Mutating a nanobody against an Rrf2 family transcriptional regulator

The nanobody covered a patch of helices and one loop on an Rrf2 family transcriptional regulator from Anaerolineae, where hydrophobic side chains lay among arginines and a histidine. All structures and binding effects here were computed, and none was measured.

Target: MNEAVHNYIRTKKIDSFQKLRLLLFLHRHPHMRVSSQELAHRLHLGDTLLIETILADLRQSGLVTQMGNNYQLPDEPELKLYLQQLASAFEHPVTRQELLKQVKPTRVPAPL

Starting nanobody: EVQLVESGGGLVQAGGSLRLSCVASGIDLDFWLNAWYRQPPGNERDWVATIFVDGTHYADSVKGRFTVSRDNAKNTLYLQMNSLEPEDTATYYCWDDDNEIWGQGTLVTVSS

Predicted complex (target, then binder):
């Protein structure tokens, strides 16, 4: 994981696995406009209050925009570039573990 | 090839308990997100519970009665179902988000 990606995770406060999952979902559906209720369903989390808390944090970091009752990724070339790098890291076991450690560095130690 | 195989279903009286198992085979997985769904006869598949890297989530209809867990040593996901009601009658499926696969299902029938 390169230093620029690490700094992006830190400065944008991508600091929970639920935030990462939501961002990767929207990255896979770049033109989608979705309500918090639909996101709870599609993310297999079932709790709109949790999703709304996550969306508020992501909006404050500039990683999602709200249009009425719907949310989407902003049309930002830099965001798209970094999300593609996060998605690529997520695809492989070793780079995924490195990514998850950067997202939540206080994770329990890796298994023996 | 990664496979999910559910077991532990059967006929049980109302008020009873069952534990469902879902064995993952093919590789050792770092489970990212696993879920249980159920399909009542003649209905669509409904979300039941999700186990995420750092937490669990439940549908309101099963909260307090069902518990999802996993055993990494056995590569197995569990659903403990207590205080079963006739409305819990369904085919239960496990889901693995990484491989985007369903198990074959296990039938649970709750009789009064």
């Amino acid at each position: 994981m390169n230093e620029a990606v690490h700094n992006y995770i830190r400065t944008k406060k991508i600091d929970s696995f639920q935030k990462l999952r939501l961002l990767l979902f929207l990255h896979r559906h770049p033109h989608m406009r979705v309500s918090s209720q639909e996101l709870a369903h599609r993310l297999h989390l079932g709790d709109t209050l949790l999703i709304e808390t996550i969306l508020a944090d992501l909006r404050q970091s500039g990683l999602v925009t709200q249009m009425g009752n719907n949310y989407q990724l902003p049309d930002e070339p830099e965001l798209k570039l970094y999300l593609q790098q996060l998605a690529s890291a997520f695809e492989h076991p070793v780079t995924r573990q490195e990514l998850l450690k950067q997202v939540k560095p206080t994770r329990v130690p890796a298994p023996l | 090839e990664v496979q999910l195989v559910e077991s532990g279903g059967g006929l049980v009286q109302a008020g009873g308990s069952l534990r469902l198992s879902c064995v993952a085979s093919g590789i050792d997985l770092d489970f990212w997100l696993n879920a249980w769904y159920r399909q009542p006869p003649g209905n669509e598949r409904d979300w039941v519970a999700t186990i995420f890297v750092d937490g669990t989530h439940y549908a309101d209809s099963v909260k307090g009665r069902f518990t999802v867990s996993r055993d990494n040593a056995k590569n197995t996901l569990y659903l403990q179902m207590n205080s079963l009601e006739p409305e819990d009658t369904a085919t239960y499926y496990c889901w693995d988000d990484d491989n985007e696969i369903w198990g074959q299902g296990t039938l649970v029938t709750v009789s009064s």

Numbering is sequential along each chain, without an antibody scheme. Binder W32 lay against target F17, R21, F90 and L100, while framework Y37 and CDR2's T50 hydrogen-bonded to target H44. Binder D54, D97, D98 and E100 formed salt bridges with target K104, R21, R96 and R28, respectively. Each mutant was made from the working design, the best so far, and compared with it.

L33K/D97Q was predicted to weaken binding greatly. L33 in CDR1 had rested against target R21 and H44, with D97 in CDR3 pairing with R21. The mutant could not be placed reliably, perhaps because it put a positive charge beside that arginine while removing its acidic partner.

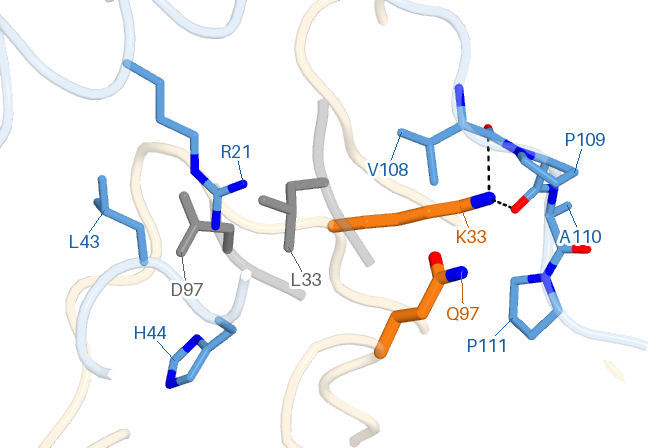
L33K/D97Q near target R21 and H44, with old side chains gray, new ones orange and target residues blue. Each close-up shows one of several predicted models, with close polar atoms joined by dashes; a bond that most other predictions lack is treated as absent in the text.

In modelled binding, W95Y/D98W/E100N in CDR3 was a large step backward. W95 had only grazed target H44, but D98 and E100 had paired with target R96 and R28. No dependable pose emerged, and the loss of both charges was a plausible cause.

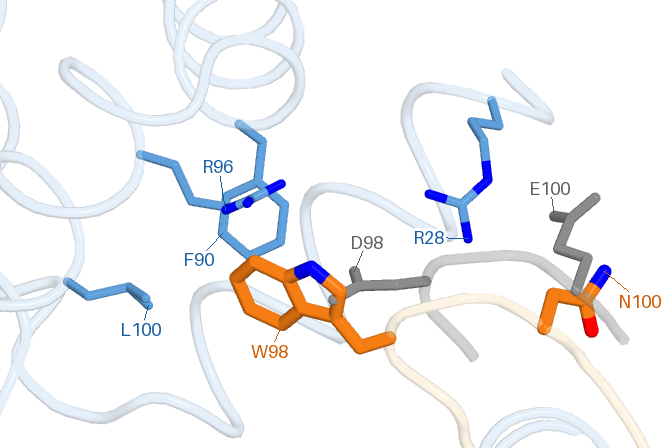
D98W and E100N with target R28, F90 and R96.

L33F/D97Y/D98Y appeared in the prediction to compromise binding severely. It enlarged the leucine beside target R21 and H44 and replaced the acids facing target R21 and R96 with neutral rings, which cannot form salt bridges. Its position on the target was uncertain.

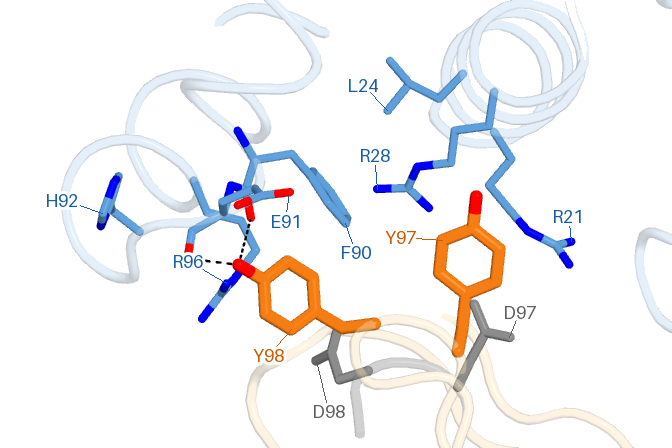
D97Y and D98Y with target R21, R28 and R96.

D30S/V53I strengthened computed binding and became the working design. In CDR1, position 30 traded a faint contact with target R96 for one with target L112. The larger I53 in CDR2 kept target F17 and also reached L112. Binder F31 settled against target F90, R96 and L100, so added hydrophobic contact may have outweighed the loss of binder D98's salt bridge.

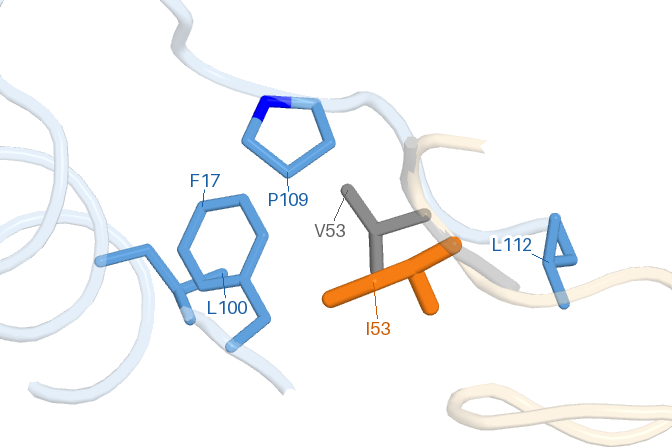
V53I with target F17, L100 and L112.

S30R/F31Y sharply weakened predicted affinity. R30 brushed target L112 as serine had, but Y31 gave up phenylalanine's contacts with target F90, R96, L100 and P111, merely skimming P109. Binder W32, L33 and F52 also lost contacts, which the return of D98's salt bridge apparently could not offset.

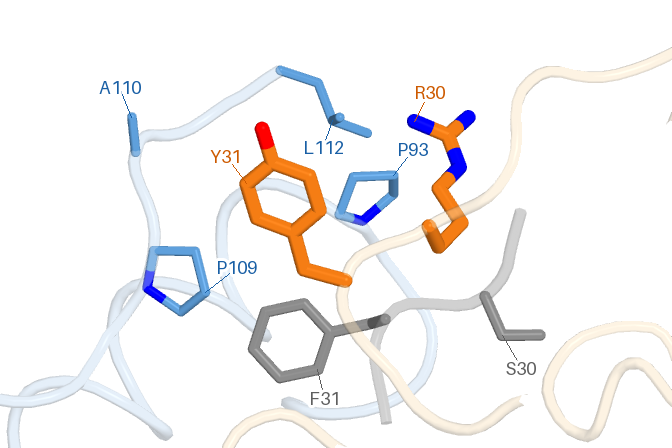
S30R/F31Y with target P93, P109 and L112, the old binder laid onto the new pose.

The F31S/H57F mutant was expected to bind more strongly than the working design, and replaced it. S31 made no lasting contact, but binder W32 gained target L100 and D98 regained target R96, while binder R70 left target L112. In CDR2, H57 had touched target L50, and F57 added L45. A nonpolar ring plausibly suited those leucines, though neither mutation was tried alone.

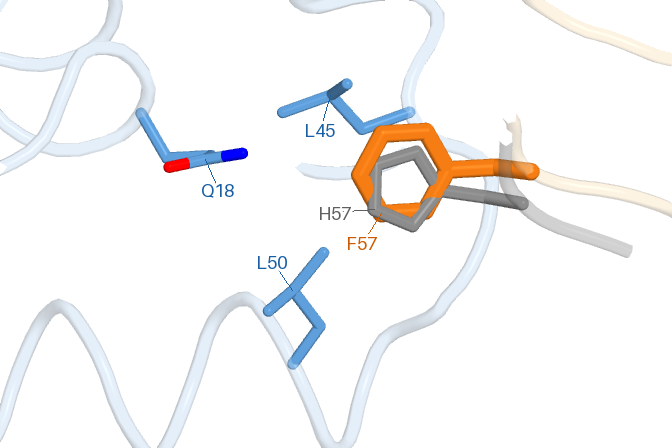
H57F with target Q18, L45 and L50.

L33M/F52M/F57Y was predicted to weaken binding substantially. M33 kept leucine's contacts, while M52 in CDR2 held target F17 and Q18 but lost R21. Y57 hydrogen-bonded to target Q18 and kept L50 but left L45. The new bond may have been poor compensation for that nonpolar contact.

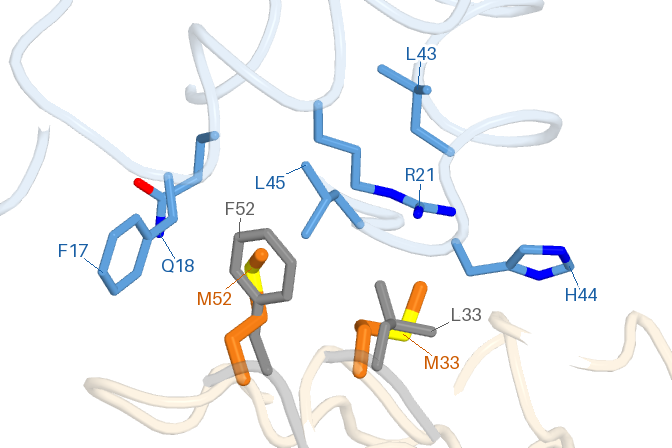
L33M and F52M with target F17, Q18, R21 and H44.

For modelled binding, L33Q/D97E was a major setback. Glutamine made the contact with target R21 and H44 polar, and glutamate lengthened R21's acidic partner. No reliable pose was found, so keeping the charge was not enough in this pairing.

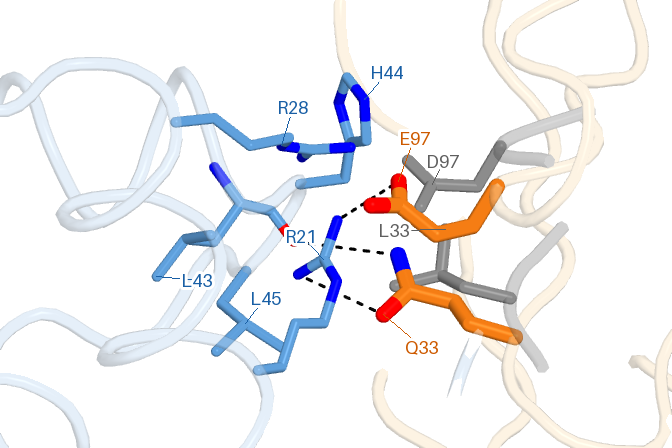
L33Q/D97E with target R21, R28 and H44.

In the calculations, F52Y/D54G in CDR2 appeared to compromise binding badly. Of phenylalanine's target contacts, F17, Q18 and R21, tyrosine kept only F17. Glycine lost aspartate's contact with F17 and its salt bridge to target K104. The binder shifted and made new contacts, but W32 left target R21, L33 left H44 and I53 left F17.

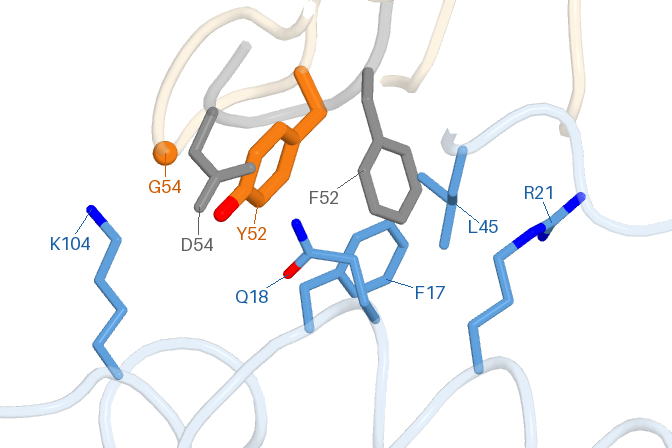
F52Y/D54G with target F17, Q18, R21 and K104.

L33V/I53M/D97S greatly weakened computed binding. It shortened the leucine against target R21 and H44, put a flexible chain beside target F17 and removed R21's acidic partner. Without a trustworthy pose, these effects could not be separated.

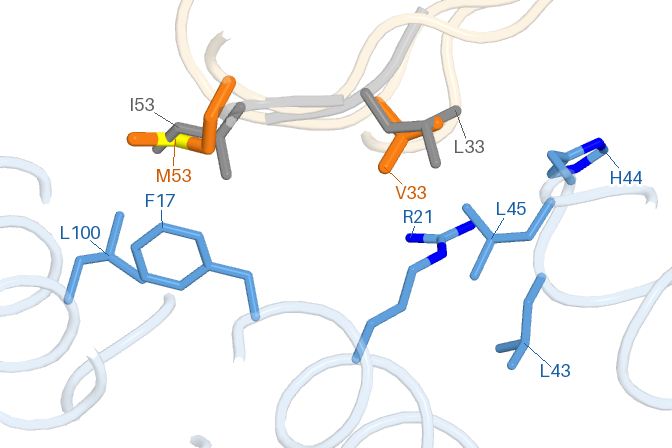
L33V and I53M with target F17, R21 and H44, the mutant laid onto the earlier design's pose.

Predicted affinity fell steeply with L33D/T50Q/F52A. The mutations charged a hydrophobic position, replaced the threonine bonded to the backbone of target H44, and removed the ring covering target F17, Q18 and R21. Any of these might explain why no clear pose emerged.

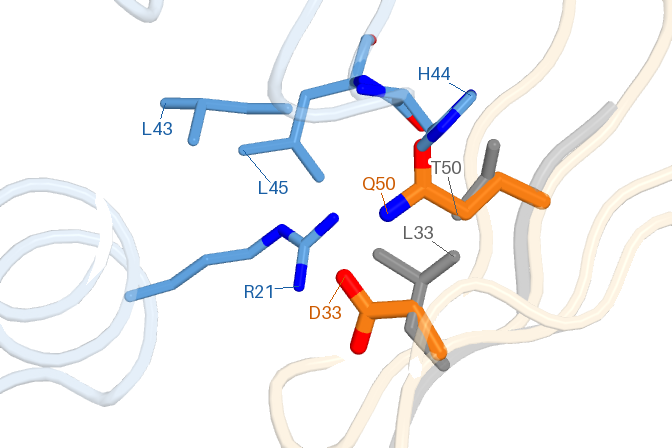
L33D and T50Q with target R21, H44 and L45, the mutant laid onto the earlier design's pose.

The F52Q/D54Q mutant was expected to bind far less strongly than the working design. Both original residues had touched target F17, and D54 had paired with target K104. Neutral, polar glutamines probably suited that surface poorly, and the placement was unresolved.

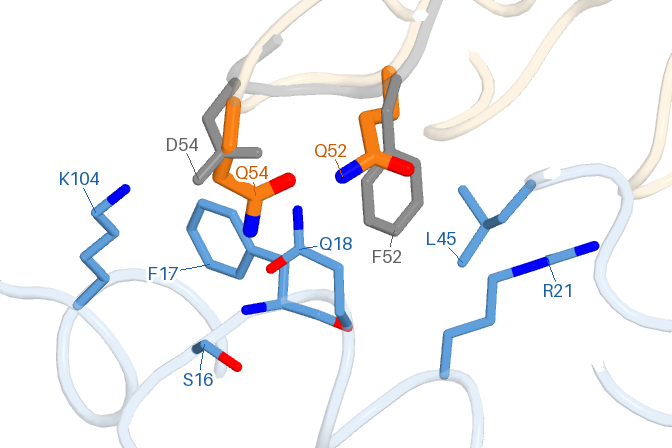
F52Q/D54Q with target F17, Q18 and K104, the mutant laid onto the earlier design's pose.

L33I/T50P/F52Y was predicted to weaken binding heavily, leaving no credible pose. Proline could not donate threonine's hydrogen bond to the backbone of target H44. The altered branching at position 33 and the added hydroxyl at 52, both beside target R21, may also have mattered.

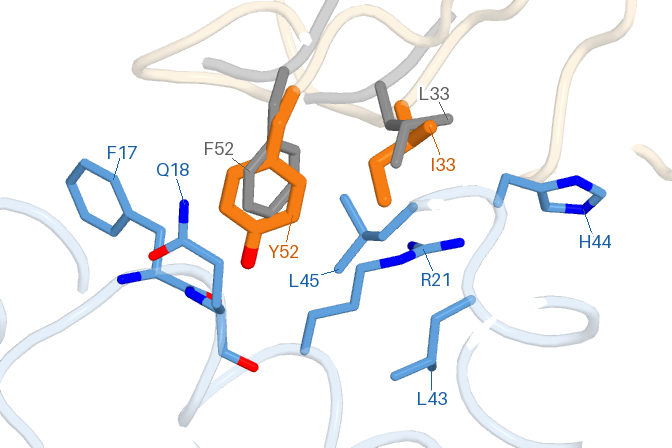
L33I and F52Y with target F17, R21 and H44, the mutant laid onto the earlier design's pose.

In modelled binding, W32E/D54W was a long step backward. W32 in CDR1 had spanned target F17, L20, R21, F90 and L100, a largely hydrophobic pocket presumably ill suited to glutamate. The salt bridge to target K104 was also forfeited, and the mutant could not be positioned with confidence.

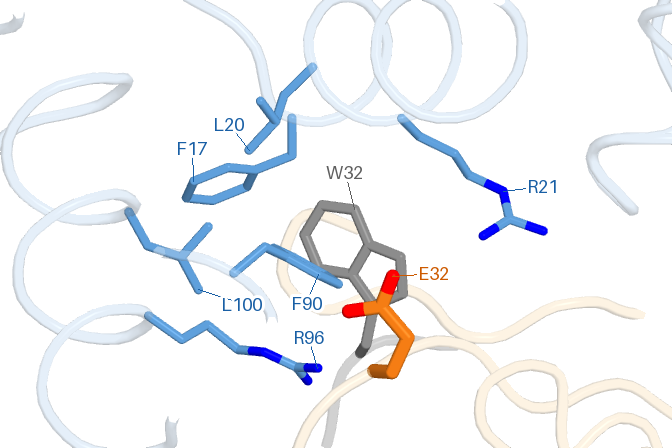
W32E with target F17, L20, F90 and L100, the mutant laid onto the earlier design's pose.

F52L/D54T appeared, by prediction, to damage binding severely. L52 kept target F17 but lost Q18 and R21, and T54 exchanged F17 and the K104 salt bridge for target L100. Despite gains elsewhere, binder L33, I53 and F57 lost target H44, F17 and L45, respectively, suggesting a poorer overall fit.

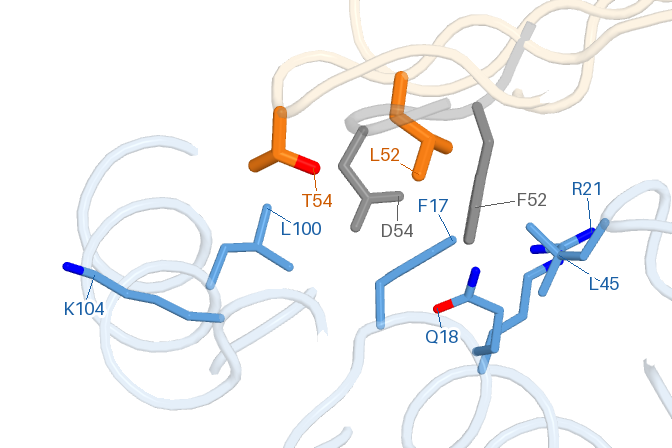
F52L/D54T with target F17, L100 and K104.

D98Q/E100D greatly weakened computed binding. It neutralized the partner of target R96 and shortened that of target R28. Both salt bridges may have suffered, but no pose was firm enough to show it.

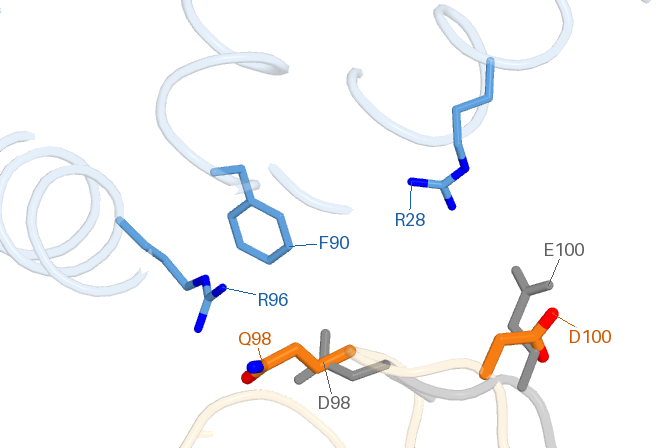
D98Q/E100D with target R28, F90 and R96.

Predicted affinity dropped sharply with L33F/D54E/D97Y. The acid facing target K104 grew longer, and two rings replaced the leucine and aspartate beside target R21. Crowding and lost charge were possible causes, although the pose was undetermined.

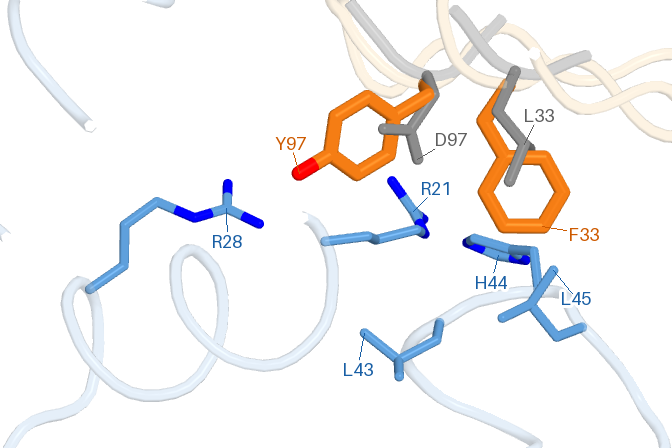
L33F and D97Y with target R21, R28 and H44, the mutant laid onto the earlier design's pose.

The D28T/S31T/F52L mutant was expected to bind more strongly and became the working design. CDR1 positions 28 and 31 had no persistent target contact before or after. L52 kept target F17 and Q18 but lost R21, while binder T50 gained target L45 and F57 gained Q18. The smaller residue may have let its neighbors settle closer. F52L had fared badly alongside D54T, which suggested that retaining D54 mattered, though the CDR1 mutations could also have contributed.

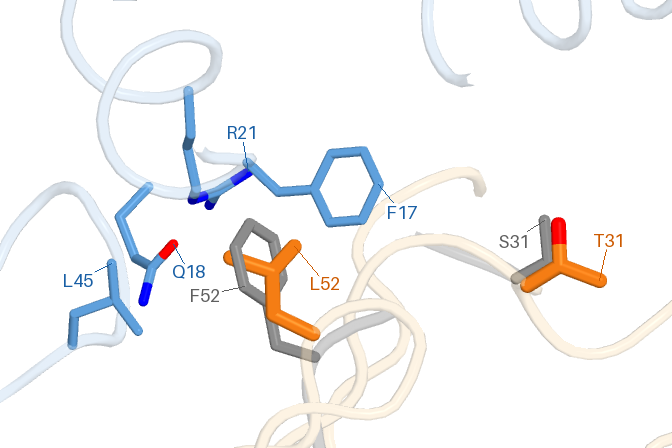
F52L and S31T with target F17, Q18, R21 and L45.

This last design was the best overall, with a confidently modelled interface and far better predicted binding than the start. It carried D28T/D30S/F31T/F52L/V53I/H57F.

Final nanobody: EVQLVESGGGLVQAGGSLRLSCVASGITLSTWLNAWYRQPPGNERDWVATILIDGTFYADSVKGRFTVSRDNAKNTLYLQMNSLEPEDTATYYCWDDDNEIWGQGTLVTVSS

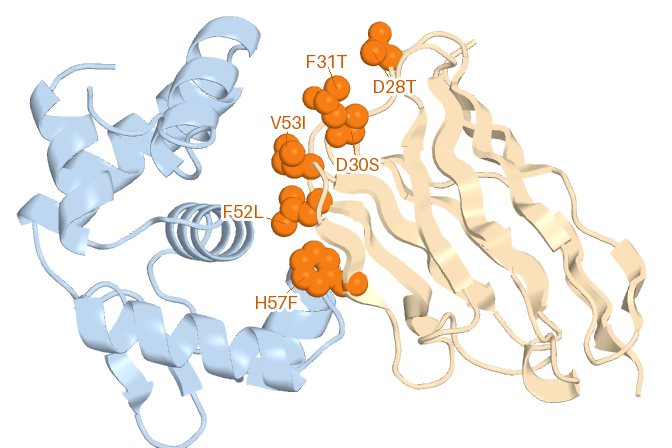
The final complex, with the target pale blue, the binder pale orange and side chains that differ from the start as orange spheres.

Since mutations always came in groups, preferences at single positions remained inferences. The predictions favored a hydrophobic center: tryptophan at binder position 32 against target F17, R21, F90 and L100, leucine at 33 against R21, and nonpolar L52 and I53 over F17. Phenylalanine at 57 suited target L45 and L50, with framework W47 covering L45 and G46. Target H44 took hydrogen bonds from binder Y37, W95 and, through its backbone, T50. Aspartates at 97 and 98 matched target R21 and R96, although one improvement came despite losing the latter bridge. Binder positions 28, 30 and 31 accepted small polar residues.

The predictions disfavored every combination that replaced binder W32, L33, T50, D54, D97, D98 or E100, even though D54 and E100 no longer showed salt bridges in the final interface. On this evidence, they favored keeping those acids at their original length and avoiding polar side chains in the hydrophobic center, including tyrosine at 52 or 57.